# Side-chain swaps in a nanobody against a SWIM-type domain protein

The target is a SWIM-type domain-containing protein from an unclassified Nocardioides, possibly a single domain of it: MKVQIRRVSKTTRRHKADGKGSTLDKAFVQGFVDGYSVICRAGKGWDCSCLDDECEHPDAIADLLHPEMLAELEDVAE

The binder begins as this 118-residue nanobody: QVQLVEYGGGSVQAGGYLRLSCVASGSIFSELILGWYRQAPGKERELVASIMTDGSIYYADSVKGRFTISRDNAKNTVYLQMNSLKPEDTAVYYCAAKESGRYGERYWGQGTQVTVSS

Computed backbone of the complex, before any changes:
Amino acid sequence: MKVQIRRVSKTTRRHKADGKGSTLDKAFVQGFVDGYSVICRAGKGWDCSCLDDECEHPDAIADLLHPEMLAELEDVAE
Amino acid sequence: QVQLVEYGGGSVQAGGYLRLSCVASGSIFSELILGWYRQAPGKERELVASIMTDGSIYYADSVKGRFTISRDNAKNTVYLQMNSLKPEDTAVYYCAAKESGRYGERYWGQGTQVTVSS
Repeated sequence: MKVQIRRVSKTTRRHKADGKGSTLDKAFVQGFVDGYSVICRAGKGWDCSCLDDECEHPDAIADLLHPEMLAELEDVAE
Repeated sequence: QVQLVEYGGGSVQAGGYLRLSCVASGSIFSELILGWYRQAPGKERELVASIMTDGSIYYADSVKGRFTISRDNAKNTVYLQMNSLKPEDTAVYYCAAKESGRYGERYWGQGTQVTVSS
């Protein structure tokens, strides 16, 4: 099994240029497992390009992540 | 419920090309993971290509460099451009969609026949 992480982004609050309000960019990860793309967005959960029901490719990516990062990705209560 | 309807199948000689399309309805299209499977007689259905909600793409090794998957969210349509067709590509091609999320439900179209003669 070949596992690679391509991108990891933490949740970031971005303030609007007019000084009124902000945008919340939620945590995100993208990686590859045996050529399949695996992504996770906080609030959306894990997706894999293999299209298989109950695939375990997300677990391989999650195992490589720092626990604090994984907690951000799996926090759906925002 | 998601409904999927395939178009563009047919017969072509080896070396030719076809473009398949699949129109989806009944869900938010931009939140669907989309793909094409094929099944030849006596064989198991196999994933040929898929495209994720962020545009990430997968191709089976047997079609890399010859097939191109794309999606048009404004038209609720996923495409498969098939170039340099071989007799081994002969199969029923099925559009598939999966709702985002690890356990999202998967839906199938009825399939469209592609026949490549030598």

The site combines strand residues, including the target's Ser37, Ile39 and Asp47, with loop residues, including its Leu51, Asp53 and Glu54. It offers both hydrophobic surface and negative charge to the nanobody's three binding loops (CDR1 to CDR3) and neighbouring framework.

All structures and binding changes here come from a computational model assessing predicted interfaces, not from measurement. Each mutant is built on, and compared with, the working design, meaning the best so far. Numbering is sequential along each chain, and residues are the binder's unless attributed to the target.

## Isoleucine 33 to valine, methionine 52 to leucine

With these swaps the modelled interface improves, and the mutant becomes the working design. In CDR1, the smaller Val33 keeps isoleucine's contacts with the target's Asp47 and Leu51. In CDR2, Leu52 inherits most of methionine's seat, against the target's Ser37, Ile39, Cys48 and Ser49. A less flexible hydrophobic side chain may suit that surface, though either swap could explain the gain.

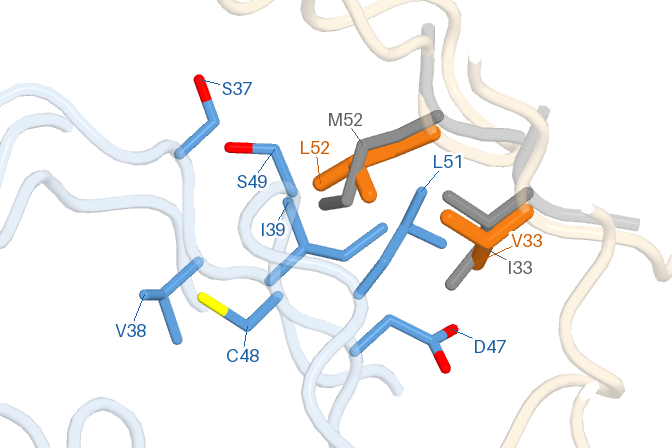
Methionine 52 to leucine and isoleucine 33 to valine, with old side chains gray, new ones orange, and target residues, including Ile39, Asp47 and Leu51, blue. Only one of the repeated predictions is pictured each time, with dashes for its possible hydrogen bonds; the text counts only contacts that most of the models share.

## Tyrosine 58 to leucine

This CDR2 mutant is predicted to bind far worse. Tyr58 rests against the target's Tyr36, and with leucine the model cannot place the nanobody reliably. The broad aromatic ring probably provides packing that leucine cannot reproduce.

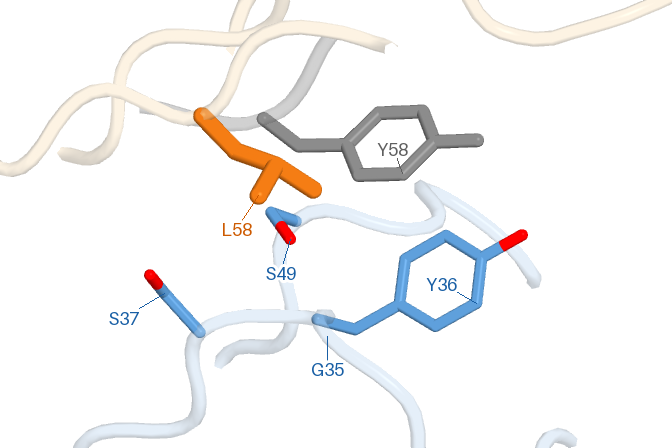
Tyrosine 58 to leucine, near the target's Gly35, Tyr36 and Ser49.

## Leucine 34 to tyrosine

The mutant comes out ahead in the prediction, so Tyr34 is carried forward. Both side chains at this CDR1 position only graze the target's Leu51, suggesting an indirect effect. In CDR3, Lys98 gains salt bridges to the target's Asp47 and Asp53, while Arg102 trades its salt bridge with target Asp59 for a hydrogen bond to that Asp53's backbone.

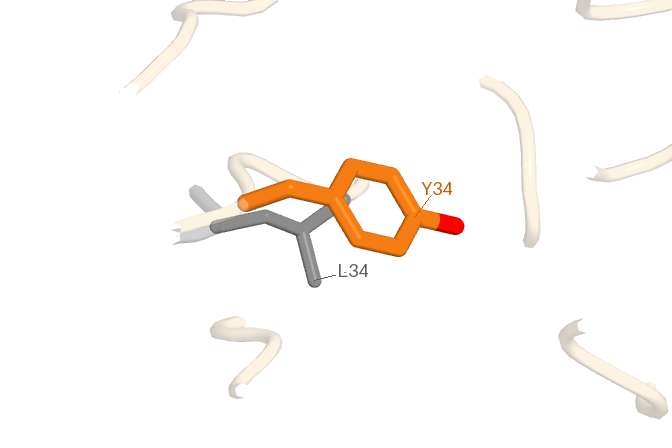
Leucine 34 to tyrosine, with no target residue near enough to draw.

## Glutamate 31 to arginine, glycine 35 to proline, aspartate 54 to asparagine, tyrosine 58 to phenylalanine

These CDR1 and CDR2 swaps underperform in silico and are dropped. Glu31 forms a salt bridge with the target's Lys44, whereas Arg31 brings like charges together. Asn54 lacks aspartate's hydrogen bond to target Gln30. Pro35 leans more fully on target Leu51, and Phe58 keeps its contact with target Tyr36. The polar changes are plausible causes, but neither is isolated.

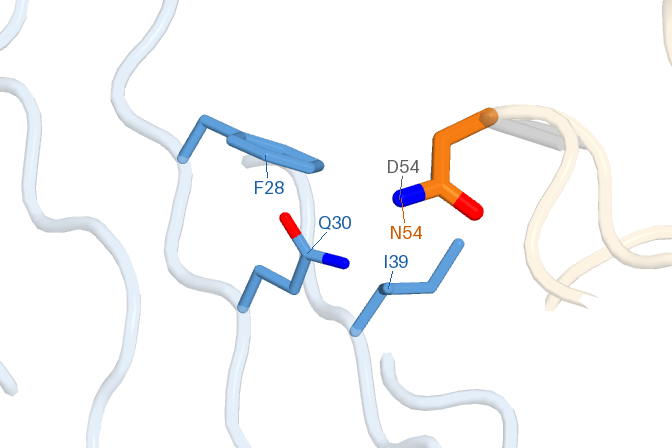
Aspartate 54 to asparagine, beside the target's Phe28, Gln30 and Ile39.

## Glutamate 99 to proline, tyrosine 103 to arginine

The modelled interface deteriorates with this CDR3 pair. Tyr103 lies against, and hydrogen-bonds with, the target's Asp53 and Glu54; Arg103 merely brushes the former. Pro99 loses glutamate's faint contact with target Asp47, and Lys98's salt bridges disappear. Proline restricts the backbone and may bend the loop unfavourably.

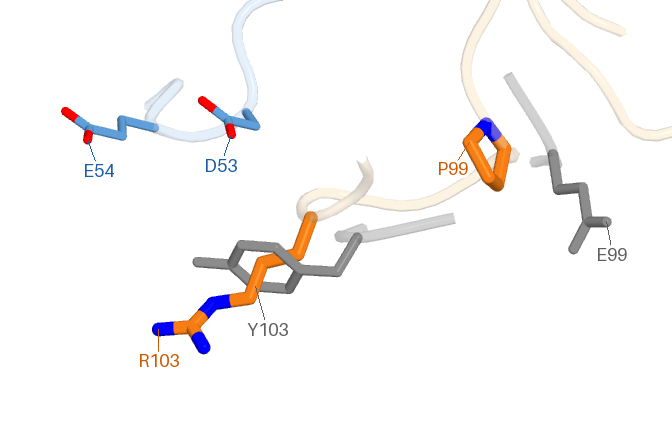
Tyrosine 103 to arginine and glutamate 99 to proline, with the target's Asp53 and Glu54.

## Glutamate 31 to asparagine, leucine 52 to phenylalanine, aspartate 54 to phenylalanine, serine 56 to threonine

This mutant falls far behind in the prediction, with no dependable binding arrangement. It removes the charge that pairs with the target's Lys44 and alters both CDR2 residues that hydrogen-bond to target Gln30. The new rings might also crowd target Ile39, but the causes cannot be separated.

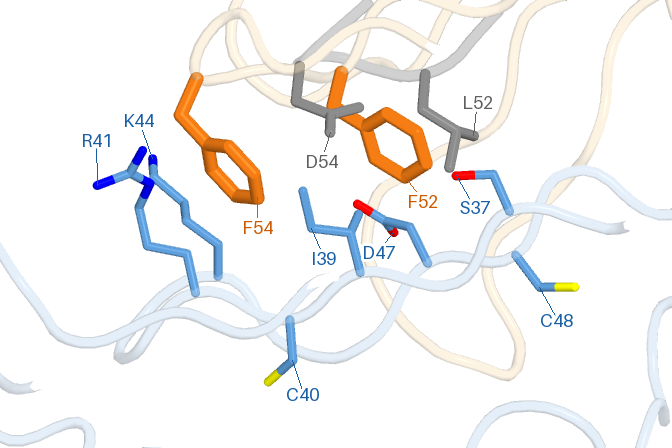
Leucine 52 and aspartate 54 to phenylalanine, near the target's Ser37, Ile39 and Asp47.

## Glutamate 31 to aspartate, isoleucine 57 to threonine, tyrosine 103 to arginine, glutamate 105 to proline

Together these swaps outperform the working design in silico, and all four are kept. Arg103 now lies against the target's Asp53 and hydrogen-bonds to its backbone, while Gly104's backbone also bonds to that aspartate. Thr57, like isoleucine, just skims target Ser37, but neighbouring Ser56 gains a hydrogen bond there. Position 105 still makes no steady contact, though proline may shape CDR3.

Salt bridges are also lost, including those from position 31 to target Lys44 and from Arg106 to target Asp53. No single swap can take the credit, and Arg103's contacts evidently depend on its company.

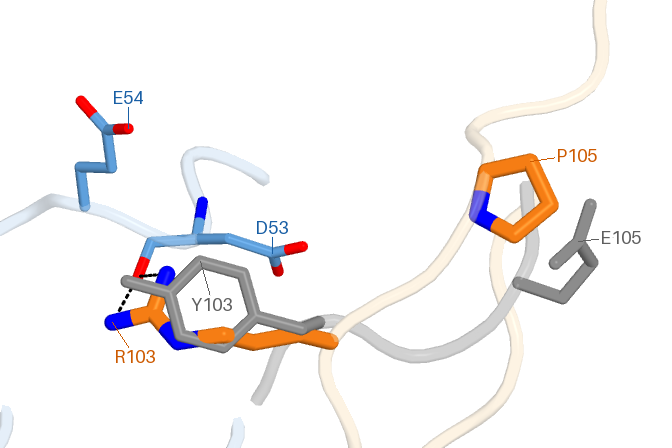
Tyrosine 103 to arginine and glutamate 105 to proline, with the target's Asp53 and Glu54.

## Glycine 35 to tryptophan, tyrosine 58 to methionine, arginine 102 to tyrosine, arginine 106 to isoleucine

Predicted binding is far worse, and the model finds no convincing complex. The ring against the target's Tyr36 is gone, as are the CDR3 arginines beside target Asp53 and Leu51, in an acidic region. Tryptophan also adds considerable bulk near that leucine. Any of these could contribute.

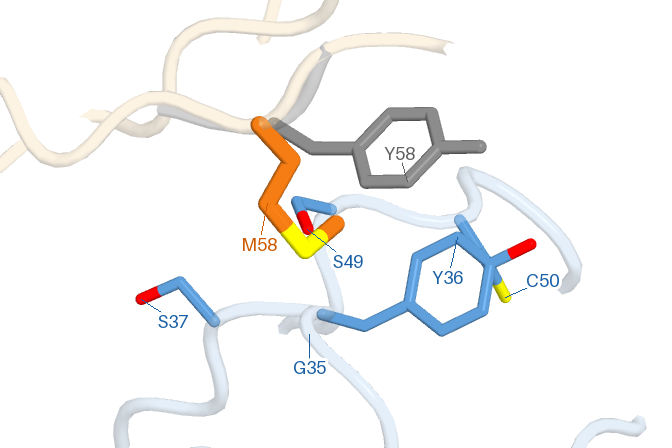
Tyrosine 58 to methionine, laid onto the working design's pose near the target's Tyr36 and Ser49.

## Leucine 52 to lysine

This single swap underperforms by a wide margin in silico, leaving the nanobody's placement uncertain. Leu52 sits among the target's Ser37, Ile39, Asp47, Cys48 and Ser49. Burying a charge there probably costs more than the nearby aspartate can repay.

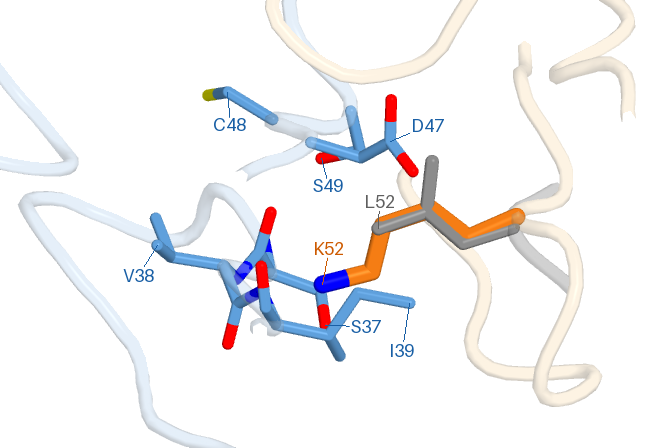
Leucine 52 to lysine, overlaid on the working design's pose by the target's Ile39 and Asp47.

## Leucine 52 to aspartate, serine 100 to aspartate, arginine 103 to glycine, arginine 106 to isoleucine

The modelled interface deteriorates sharply, and no reliable pose emerges. Leu52 touches the target's Asp47 and Ser100 hydrogen-bonds to it, so aspartates at these positions would likely repel it. Losing the arginines at target Asp53 and Leu51 makes the binder more negative still.

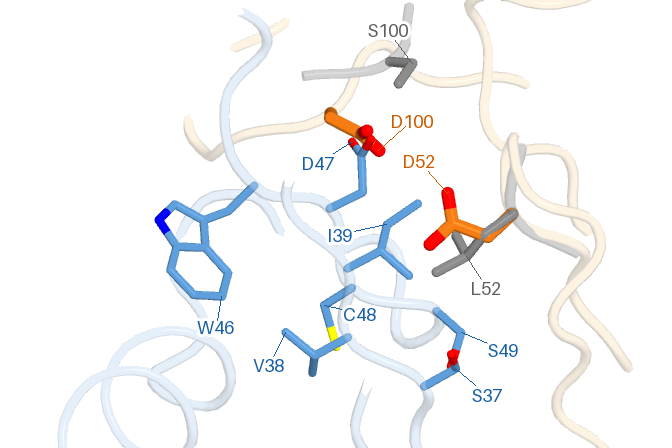
Leucine 52 and serine 100 to aspartate, laid onto the working design's pose around the target's Ile39, Trp46 and Asp47.

## Tyrosine 34 to leucine, tyrosine 58 to leucine

The pair comes out behind in the prediction. This time Leu58 does find a place, against the target's Tyr36 and Ser49, while position 34 still only grazes target Leu51. Arg106 loses its contact with that leucine. Both swaps fit the earlier preferences for tyrosine, and regained salt bridges to target Lys44 and Asp47 do not compensate.

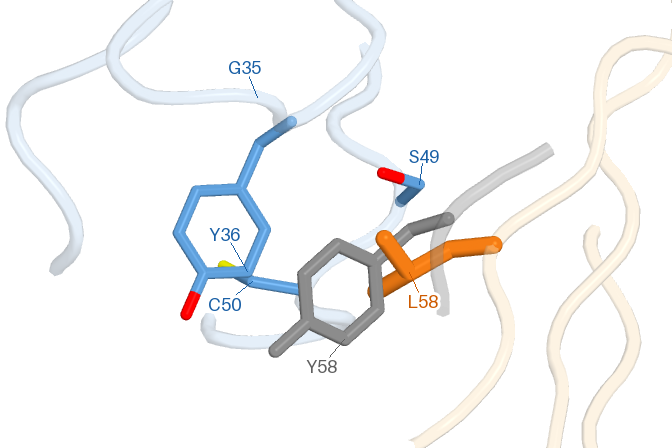
Tyrosine 58 to leucine, beside the target's Tyr36, Ser49 and Cys50.

## Tyrosine 58 to valine, arginine 106 to tyrosine

This mutant is predicted to bind much worse. Yet Val58 touches the target's Tyr36 and Ser49, and Tyr106 adds hydrogen bonds to target Leu51 and Asp53. The contacts do not explain the result; losing the ring at 58 or the charge at 106 may matter more.

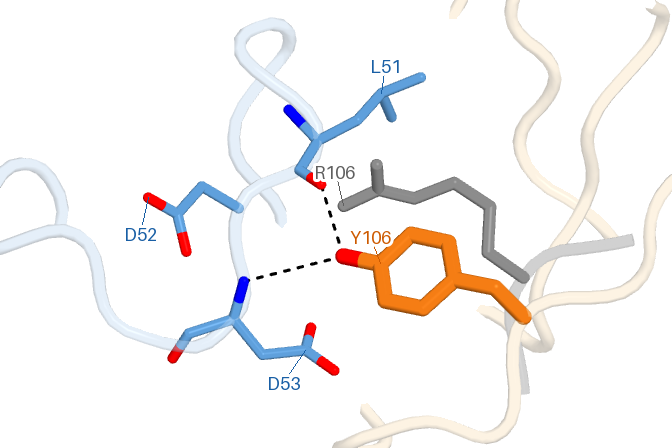
Arginine 106 to tyrosine, with the target's Leu51, Asp52 and Asp53.

## Serine 50 to tyrosine, tyrosine 58 to leucine

These CDR2 swaps leave the mutant far behind in the prediction, without a trustworthy pose. Little Ser50 hydrogen-bonds to the backbone of the target's Ser49 and nestles against target Leu51, where tyrosine may not fit. However, Leu58 alone has already produced a similar outcome.

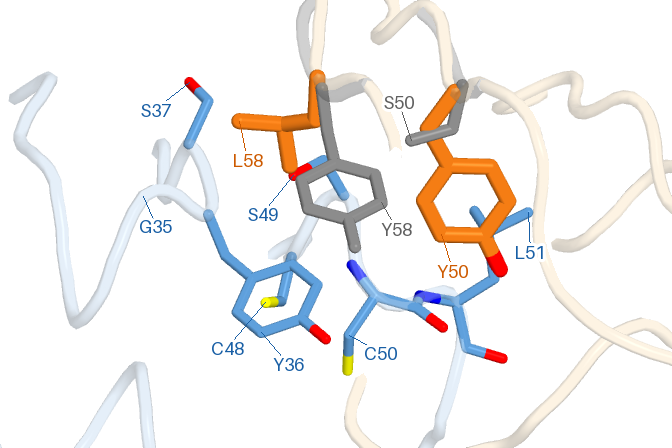
Tyrosine 58 to leucine and serine 50 to tyrosine, overlaid on the working design's pose near the target's Tyr36, Ser49 and Leu51.

## Serine 56 to asparagine

The swap underperforms in silico. Ser56 hydrogen-bonds to the target's Ser37, while the longer asparagine touches that serine and target Gln30 without bonding to either. The short hydroxyl side chain seems to suit this spacing better.

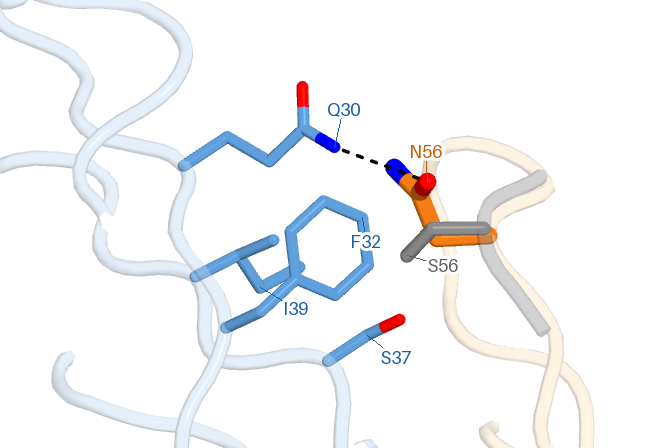
Serine 56 to asparagine, near the target's Gln30, Ser37 and Ile39.

## Tyrosine 34 to asparagine, serine 100 to arginine

Predicted binding is essentially unchanged, so the working design stays. Arg100 replaces serine's hydrogen bond to the target's Asp47 with a salt bridge, but also approaches the target's positive Arg41 and Lys44. Attraction and repulsion may cancel. Asn34 remains marginal to the interface, and its own effect is unknown.

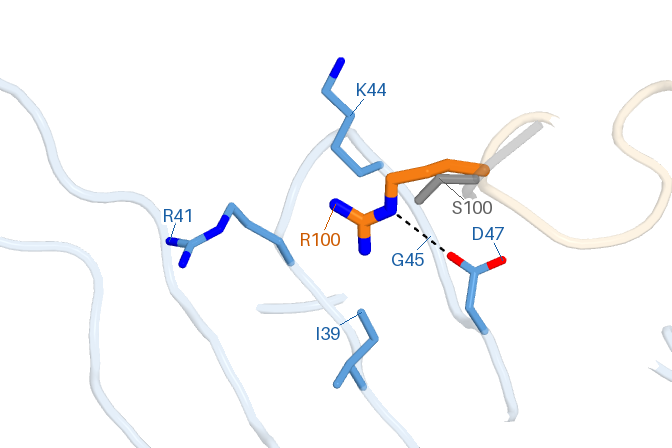
Serine 100 to arginine, among the target's Arg41, Lys44 and Asp47.

## Leucine 52 to arginine

The mutant is predicted to bind far worse, and the model settles on no credible complex. As with lysine, a long charged side chain seems ill suited to leucine's seat between the target's Ile39 and Ser49.

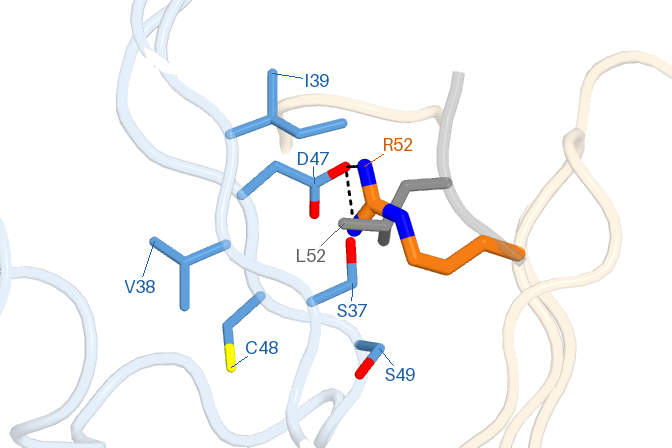
Leucine 52 to arginine, laid onto the working design's pose by the target's Ile39, Asp47 and Ser49.

## The resulting design

The best design carries Asp31, Val33, Tyr34, Leu52, Thr57, Arg103 and Pro105. It has a confidently modelled interface and is predicted to bind far better than the starting nanobody.

Its sequence is: QVQLVEYGGGSVQAGGYLRLSCVASGSIFSDLVYGWYRQAPGKERELVASILTDGSTYYADSVKGRFTISRDNAKNTVYLQMNSLKPEDTAVYYCAAKESGRRGPRYWGQGTQVTVSS

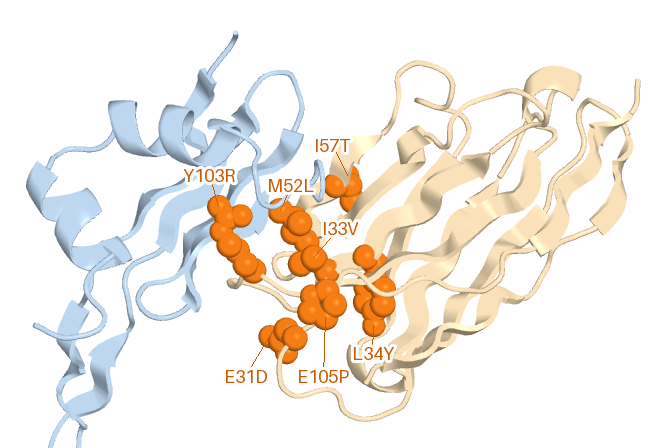
The whole final complex, with the target pale blue, the binder pale orange and side chains that differ from the start as orange spheres.

## What this target wants

In CDR2, the predictions favor a medium-sized hydrophobic residue at 52 against the target's Ile39, tyrosine at 58 against target Tyr36, and serine at 56 bonding to target Ser37. Ser50 and the framework's Tyr37 and Leu47 cover the target's Ser49 to Leu51, though none is tested alone.

In CDR3, the favored design meets the target's Asp47 with hydrogen bonds from Ser100 and Gly101's backbone. It meets target Asp53 with Lys98's positive charge and hydrogen bonds from Arg103 and Gly104, while Arg106 rests on target Leu51. Away from close contact, tyrosine is favored over leucine at 34.

The predictions most clearly disfavor charge at 52 and non-aromatic replacements at 58. More tentatively, they argue against bulk at 50 and against making CDR3 more negative. Extra contacts alone are a poor guide, since mutants can gain salt bridges or hydrogen bonds and still be predicted to bind worse.